Target, a HypC/HybG/HupF family hydrogenase formation chaperone from the DPANN group: MCFAIPGKVVEINNEDVTVDYQIEKRKVKNFLQLKIGDYVIVQGGFVIKKIPEKEALEALELITEN

Starting nanobody, numbered sequentially rather than by an antibody scheme: QVQLQESGGGLVQAGGSLRVSCAASGRTSGIELVAWFRQAPGKEREFLAAMESDGSTYYGDSVRGRFTISRDYAKNSVDLQLDGLRPEDTAVYYCAAIVKEDDSRGGTSKSYWGQGTQVTVSS

The predicted pose of the binder on its target:
């Protein structure tokens, strides 16, 4: 089973955004209109979508319960 | 600079298929990623699929299994095959690319967008 791990946007510099996964941060590419604090799904080094905070926290809870 | 032009949109009946194409021109050697999005009136732009320069592909959840991204070497384009179309797929389909600019001195990536091609699916 594969879960897409949500991360939180903590820095934005044009098309480069930094996403925080708590234990690490990653700089990724972004097409979307994002703001600091948004939760996102990343694949292949880029943001593929923004998701609501509630959905993100629920997904993170499922991953950590394992 | 990079210019992107979408083509292949049109009117199709539900259950039908279309192929949309994204042709890139200009300084295309720095293209890292080509992606397809769509936007219906009153809705947010939705990610559909993407292809990296190494051929890796990614799909949005709503279209997985129905849409296929591929590279057409004869047309020098990144295409999206749209199968099993439904009226809900009616939207303007946009191509976008992320291009690395002047990378030797800490260059940044820059995004480029096409103007869109209309896909209309009738019932």
């Amino acid at each position: 089973m594969c879960f897409a791990i949500p991360g939180k946007v903590v820095e934005i510099n044009n098309e480069d955004v930094t996403v925080d996964y708590q234990i690490e941060k990653r700089k990724v590419k972004n097409f979307l209109q994002l703001k600091i604090g948004d939760y996102v799904i990343v694949q292949g080094g880029f943001v593929i979508k923004k998701i609501p905070e509630k959905e993100a926290l629920e997904a993170l809870e499922l991953i950590t319960e394992n | 600079q990079v210019q992107l032009q979408e083509s292949g949109g049109g009117l199709v009946q539900a259950g039908g298929s279309l192929r949309v194409s994204c042709a890139a021109s200009g300084r295309t050697s720095g293209i890292e990623l080509v992606a397809w999005f769509r936007q219906a009136p009153g809705k947010e732009r939705e990610f559909l699929a993407a292809m990296e320069s190494d051929g890796s592909t990614y799909y949005g959840d709503s279209v997985r299994g129905r849409f296929t991204i591929s590279r057409d070497y004869a047309k020098n384009s990144v295409d999206l095959q749209l199968d099993g179309l439904r009226p809900e797929d009616t939207a303007v389909y946009y191509c976008a690319a992320i291009v690395k600019e002047d990378d030797s001195r800490g260059g940044t990536s820059k995004s480029y967008w096409g103007q869109g091609t209309q896909v209309t699916v009738s019932s």

The starting site centered on two target phenylalanines, F31 in a loop and F46 in a strand. Binder L33, A35, F37, A96, I98 and W113 surrounded F31, while L33, F47, A50 and Y58 lay against F46. In the binder's CDR3, S109 and S111 hydrogen-bonded to target K29 and E15, respectively. All structures and binding effects described here were computed, and none was measured. Each variant was built on and compared with the reference, the best design up to that point.

## Variant 1: L33F

L33F was predicted to keep binding about steady. In CDR1, leucine had touched both target F31 and F46. Phenylalanine held neither, the binder shifted, and its A35 and A96 lost contact with F31. These losses did not explain the level outcome, and the starting design remained the reference.

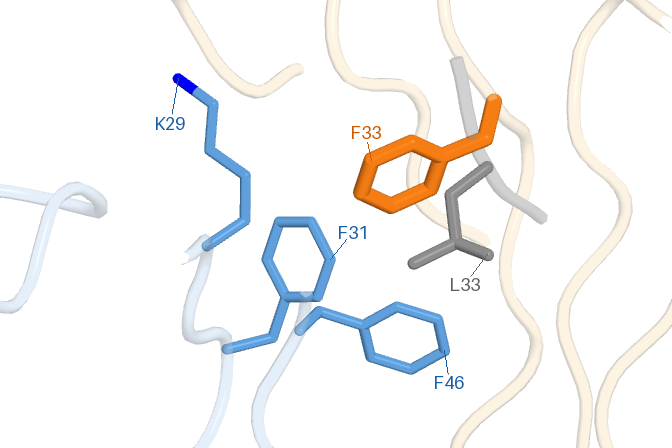
L33F near target K29, F31 and F46, with the old side chain gray, the new one orange and target residues blue. Dashes in these pictures mark polar contacts in a single prediction; the description keeps to bonds found in a majority of the models.

## Variant 2: I98Q/S109T/S111R

Checked in silico, I98Q/S109T/S111R looked like a downgrade. The three CDR3 edits replaced an isoleucine lying against target K29 and F31 and the serines bonded to K29 and E15. No reliable pose emerged, and the loss could not be assigned to any one edit.

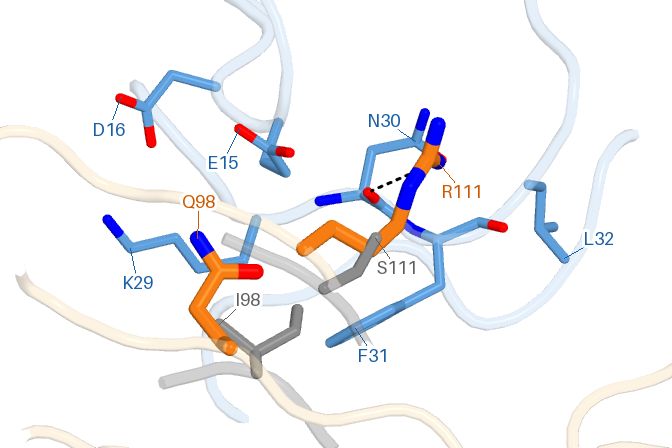
S111R and I98Q with target E15, D16, K29, N30, F31 and L32.

## Variant 3: S111I

S111I was predicted to be roughly neutral for binding. Isoleucine lacks serine's hydroxyl, but it bonded to target E15 through a backbone contact and also reached F31. Binder R45 gained a hydrogen bond to the F31 backbone, while A35 lost touch with that residue. Gains and losses apparently balanced, and serine was retained.

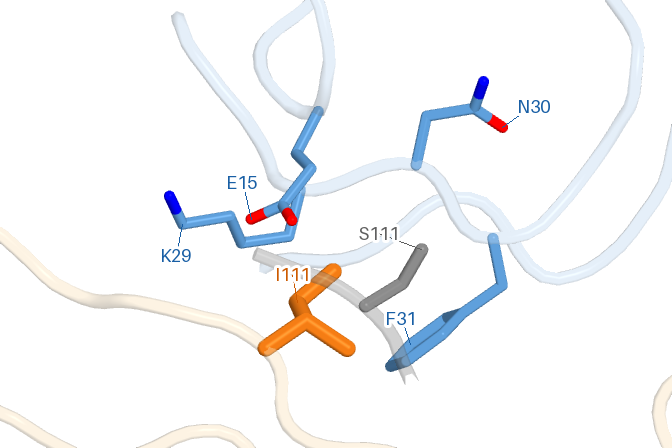
S111I with target E15, K29, N30 and F31.

## Variant 4: G106W

According to the prediction, G106W bound better than the reference. This CDR3 glycine had made no lasting contact, whereas tryptophan spread across the target's strand residues E11, N13, D16, V17 and K27. Binder G107 also gained backbone hydrogen bonds to target N14 and D16.

A broad indole ring can cover the hydrocarbon portions of polar side chains, and this added surface probably outweighed a new like-charge approach between binder K100 and target K29. The variant became the reference.

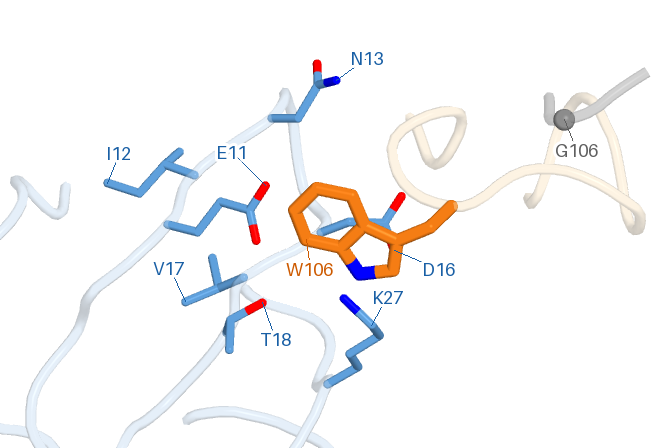
G106W with target E11, I12, N13, D16, V17, T18 and K27, the old binder laid onto the new pose.

## Variant 5: K110N

Here K110N lowered predicted binding. The CDR3 lysine had only grazed target E15, and asparagine made no stable contact. The binder moved, gaining a salt bridge from its D61 to target K49 but pulling L33 and A35 off F31. A positive charge near this acidic stretch may have helped position the loop.

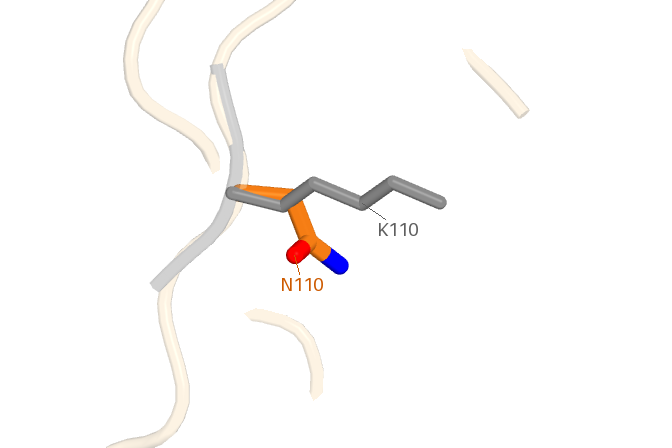
K110N, the old binder laid onto the new pose, with no target residue close enough to draw.

## Variant 6: Y58L/Y59I/S109K

In silico, Y58L/Y59I/S109K came out as a step down. In CDR2, Y58 had rested on target G44 and F46, but leucine reached only Q43, and I59 lost tyrosine's faint contact with Q43. In CDR3, S109 had bonded to target E15, D16 and K29, while lysine kept only a backbone bond to K29. The pose shifted and binder L33 and A35 left F31, although no single edit could be blamed.

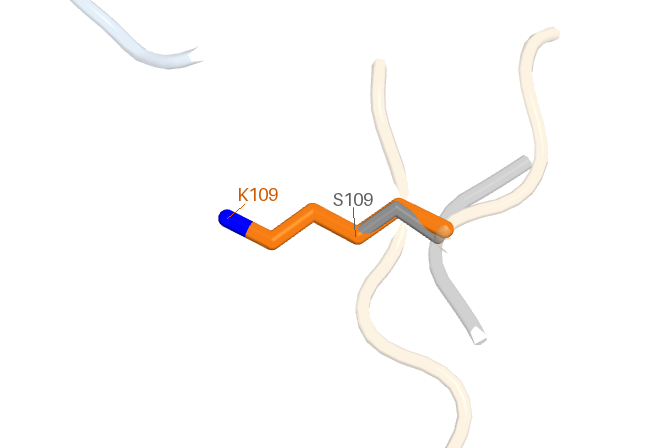
S109K, the old binder laid onto the new pose, with no target residue within drawing range.

## Variant 7: S111R

Applied alone, S111R was predicted to be detrimental. Serine had hydrogen-bonded to target E15, and although arginine might seem a natural partner for glutamate, the model found no dependable pose. Since isoleucine had been tolerated, arginine's length or charge was a likelier problem than the missing hydroxyl. This edit may also have contributed to the loss in variant 2.

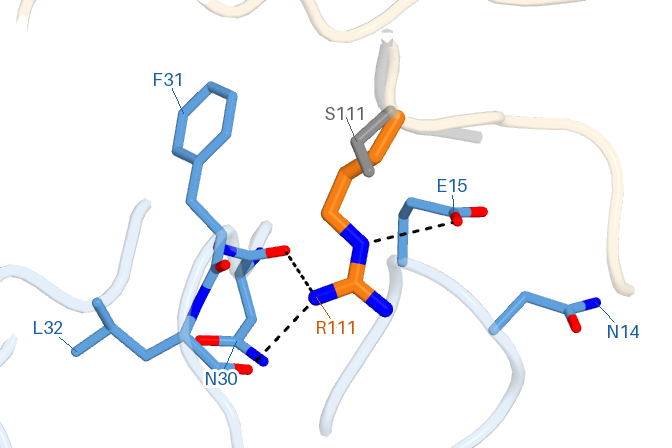
S111R with target N14, E15, N30, F31 and L32.

## Variant 8: E32W

The E32W variant was predicted to bind far worse than the reference. In CDR1, glutamate had formed a salt bridge with target K29, and with tryptophan the binder could not be placed with confidence. Losing the charge pair, adding a bulky ring, or both could have been responsible.

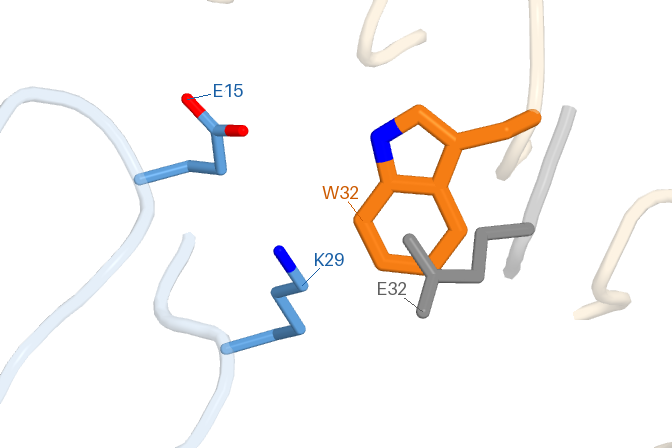
E32W with target E15 and K29.

## Variant 9: E52Y

Here E52Y raised predicted binding by a large margin. The CDR2 glutamate had merely brushed target G44 and G45. Tyrosine lay against G44 and F46 and hydrogen-bonded to the G44 backbone. Glycines leave the main chain exposed, which probably suited a flat ring with a polar tip better than a carboxylate lacking a charged partner. E52Y joined G106W in the reference.

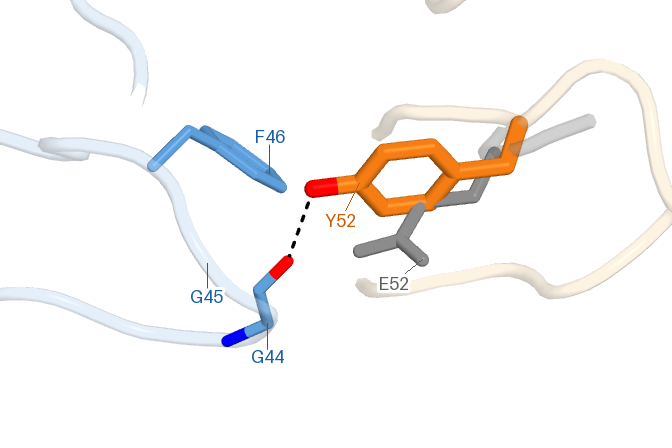
E52Y with target G44, G45 and F46.

## Variant 10: A96V

Checked computationally, A96V looked like a major downgrade. Like alanine, valine touched target F31 from the base of CDR3, but the binder shifted. Its L33 and A35 lost F31, A35 and F37 now met F46, and Y52 lost its bond to G44. The space around F31 seemed too tight for two more methyl groups.

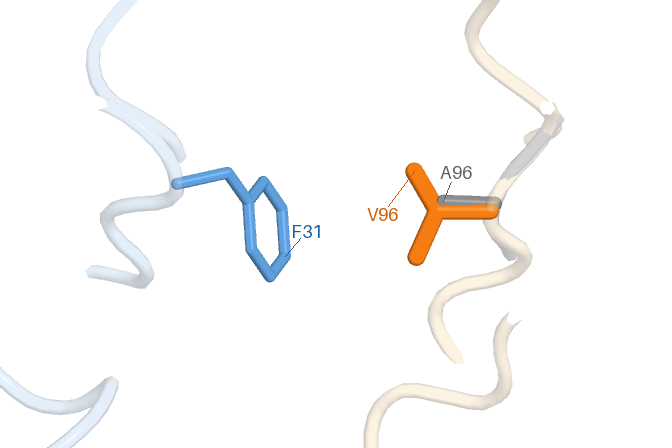
A96V with target F31, the old binder laid onto the new pose.

## Variant 11: G107A

G107A was predicted to be highly detrimental. Glycine's backbone hydrogen bonds to target N14 and D16 disappeared, and the adjacent binder W106 came away from E11, N13 and D16. The loop probably needed a backbone conformation or a close approach that only glycine allowed.

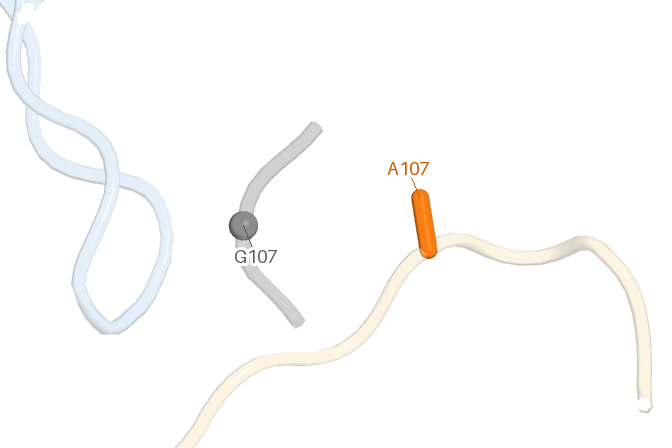
G107A, the old binder laid onto the new pose, with no target residue near enough to show.

## Variant 12: I98L

By the prediction, I98L bound much more weakly than the reference. Leucine kept isoleucine's contacts with target K29 and F31 and added E15. Farther along CDR3, however, T108 lost its backbone bond to target D16, and S109 lost its main-chain pairing with E15. Moving a branch point apparently disturbed the loop, even with size and hydrophobicity unchanged.

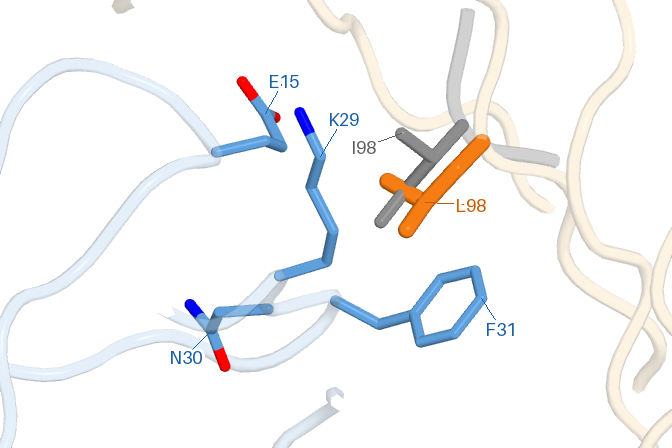
I98L with target E15, K29, N30 and F31.

## Variant 13: L33H/A96S/G107F

Here L33H/A96S/G107F sharply lowered predicted binding and left no credible pose. Two edits put polar groups where the binder had met target F31, and the third replaced the glycine bonded to N14 and D16. Given the result for G107A, G107F might have been enough, but the effects were not separated.

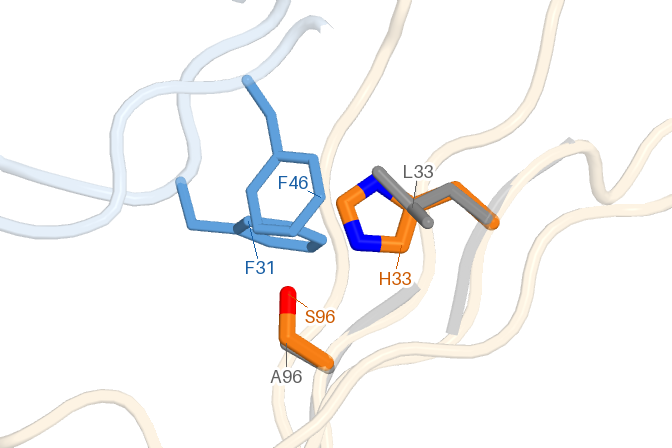
L33H and A96S with target F31 and F46, the variant laid onto the earlier design's pose.

## Variant 14: I98T/W106F/K110T

In silico, I98T/W106F/K110T looked like a steep downgrade. It shrank the side chain against target K29 and F31, reduced the ring covering the strand patch, and removed the charge near E15. Each edit could have cost something, but the pose was too uncertain to show how.

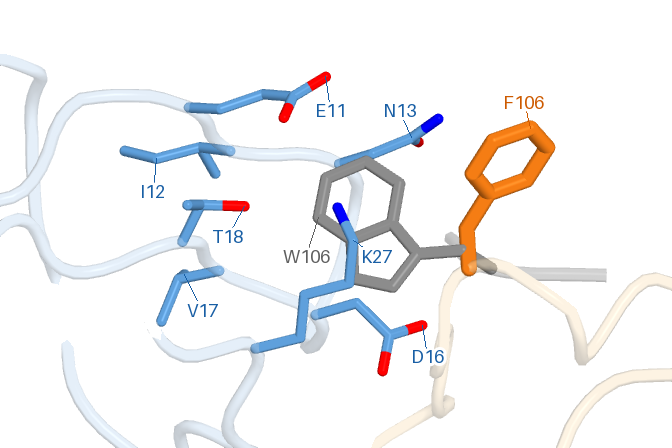
W106F with target E11, I12, N13, D16, V17, T18 and K27, the variant laid onto the earlier design's pose.

## Variant 15: S109A

S109A was predicted to be unfavorable for binding. Serine had paired backbone to backbone with target E15 and hydrogen-bonded to D16 and K29, whereas alanine simply touched K29. Because the backbone bonds vanished too, the hydroxyl probably helped hold this segment of CDR3 in place.

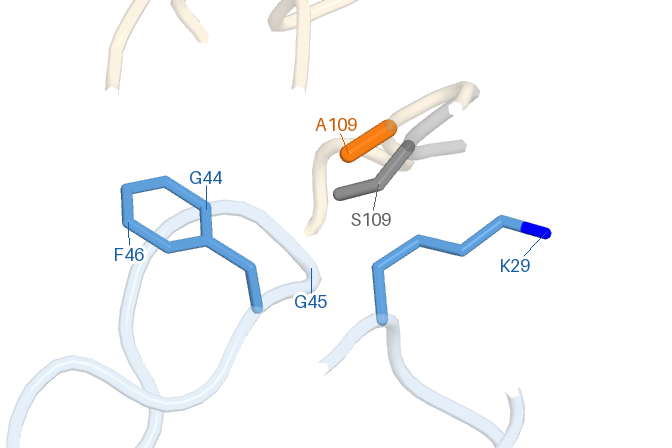
S109A with target K29, G44, G45 and F46, the old binder laid onto the new pose.

## Variant 16: E32D/G107L/S109K

The E32D/G107L/S109K variant was computed to bind far worse than the reference, with no trustworthy pose. It shortened the acid paired with target K29 and replaced two residues bonded to the N14–D16 stretch. All three positions had been sensitive to single edits, so the conservative E32D could not be judged separately.

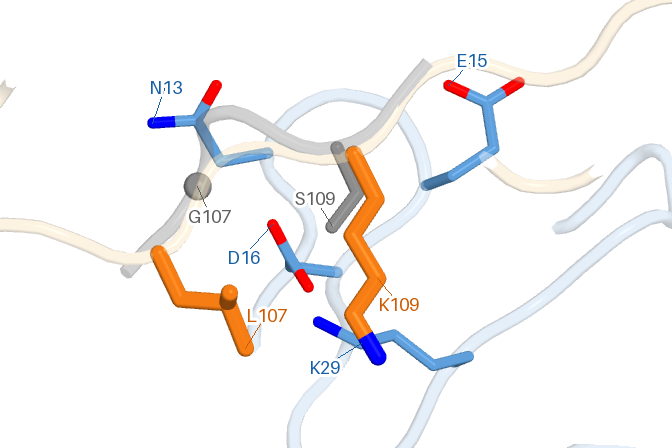
S109K and G107L with target N13, E15, D16 and K29, the variant laid onto the earlier design's pose.

## Variant 17: I98H/D103P/K110R

Here I98H/D103P/K110R raised predicted binding. Histidine preserved the contacts with target K29 and F31, and arginine kept the positive charge while adding a hydrogen bond to N14. Position 103 made no lasting contact before or after, so any effect of proline was presumably indirect, perhaps through stiffening CDR3.

Binder E32 and Y52 now lay against target K29, and Y59 gained a backbone bond to Q43, while S109 lost its bond to K29. No edit could be credited alone, and all three were carried forward.

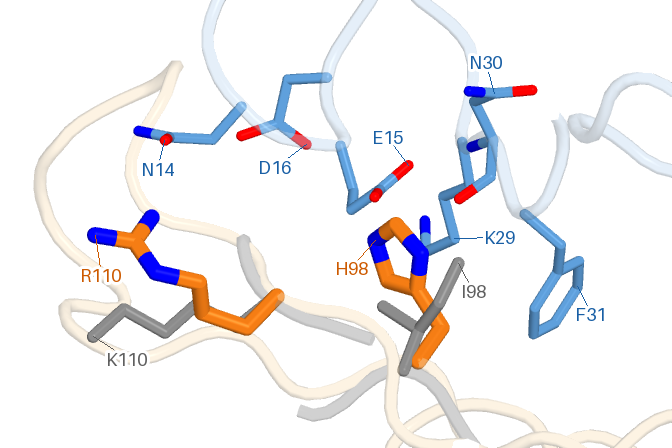
I98H and K110R with target N14, E15, D16, K29, N30 and F31.

## The resulting design

The best design overall carried E52Y/I98H/D103P/G106W/K110R: QVQLQESGGGLVQAGGSLRVSCAASGRTSGIELVAWFRQAPGKEREFLAAMYSDGSTYYGDSVRGRFTISRDYAKNSVDLQLDGLRPEDTAVYYCAAHVKEDPSRWGTSRSYWGQGTQVTVSS

Its interface was modelled with confidence, and it was predicted to bind far better than the starting nanobody.

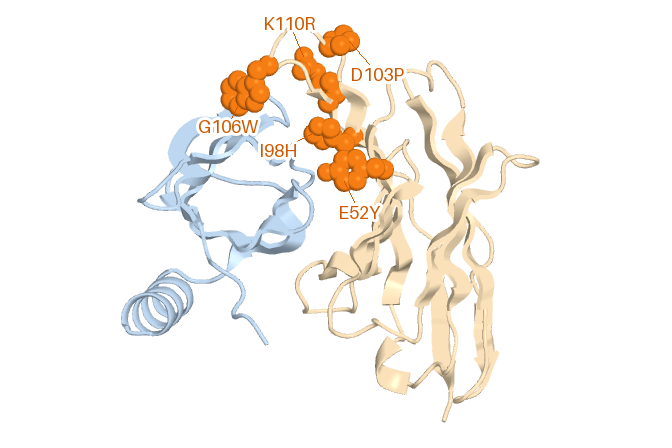
The whole final complex, with the target pale blue, the binder pale orange and side chains that differ from the start as orange spheres.

## What the target wants from a binder

The predictions favored a close, largely nonpolar fit around target F31 and F46, supplied by binder L33, A35, F37, F47, A50, Y58, A96 and W113. Added aromatic surface helped at the margins, where the original residues had done little: Y52 against target G44 and F46, and W106 across the strand patch from E11 to K27.

Along target N14–D16, they favored hydrogen bonding from a precisely placed CDR3, with glycine at 107, serine at 109, lysine or arginine at 110, and serine or isoleucine at 111. Beside target K29, they supported glutamate at 32 and either isoleucine or, together with P103 and R110, histidine at 98.

They argued against extra bulk at 96, any side chain at 107, tryptophan at 32, leucine at 98, loss of the hydroxyl at 109, asparagine at 110 and arginine at 111. Even a chemically mild edit was predicted to be costly when it pulled neighboring residues off the target.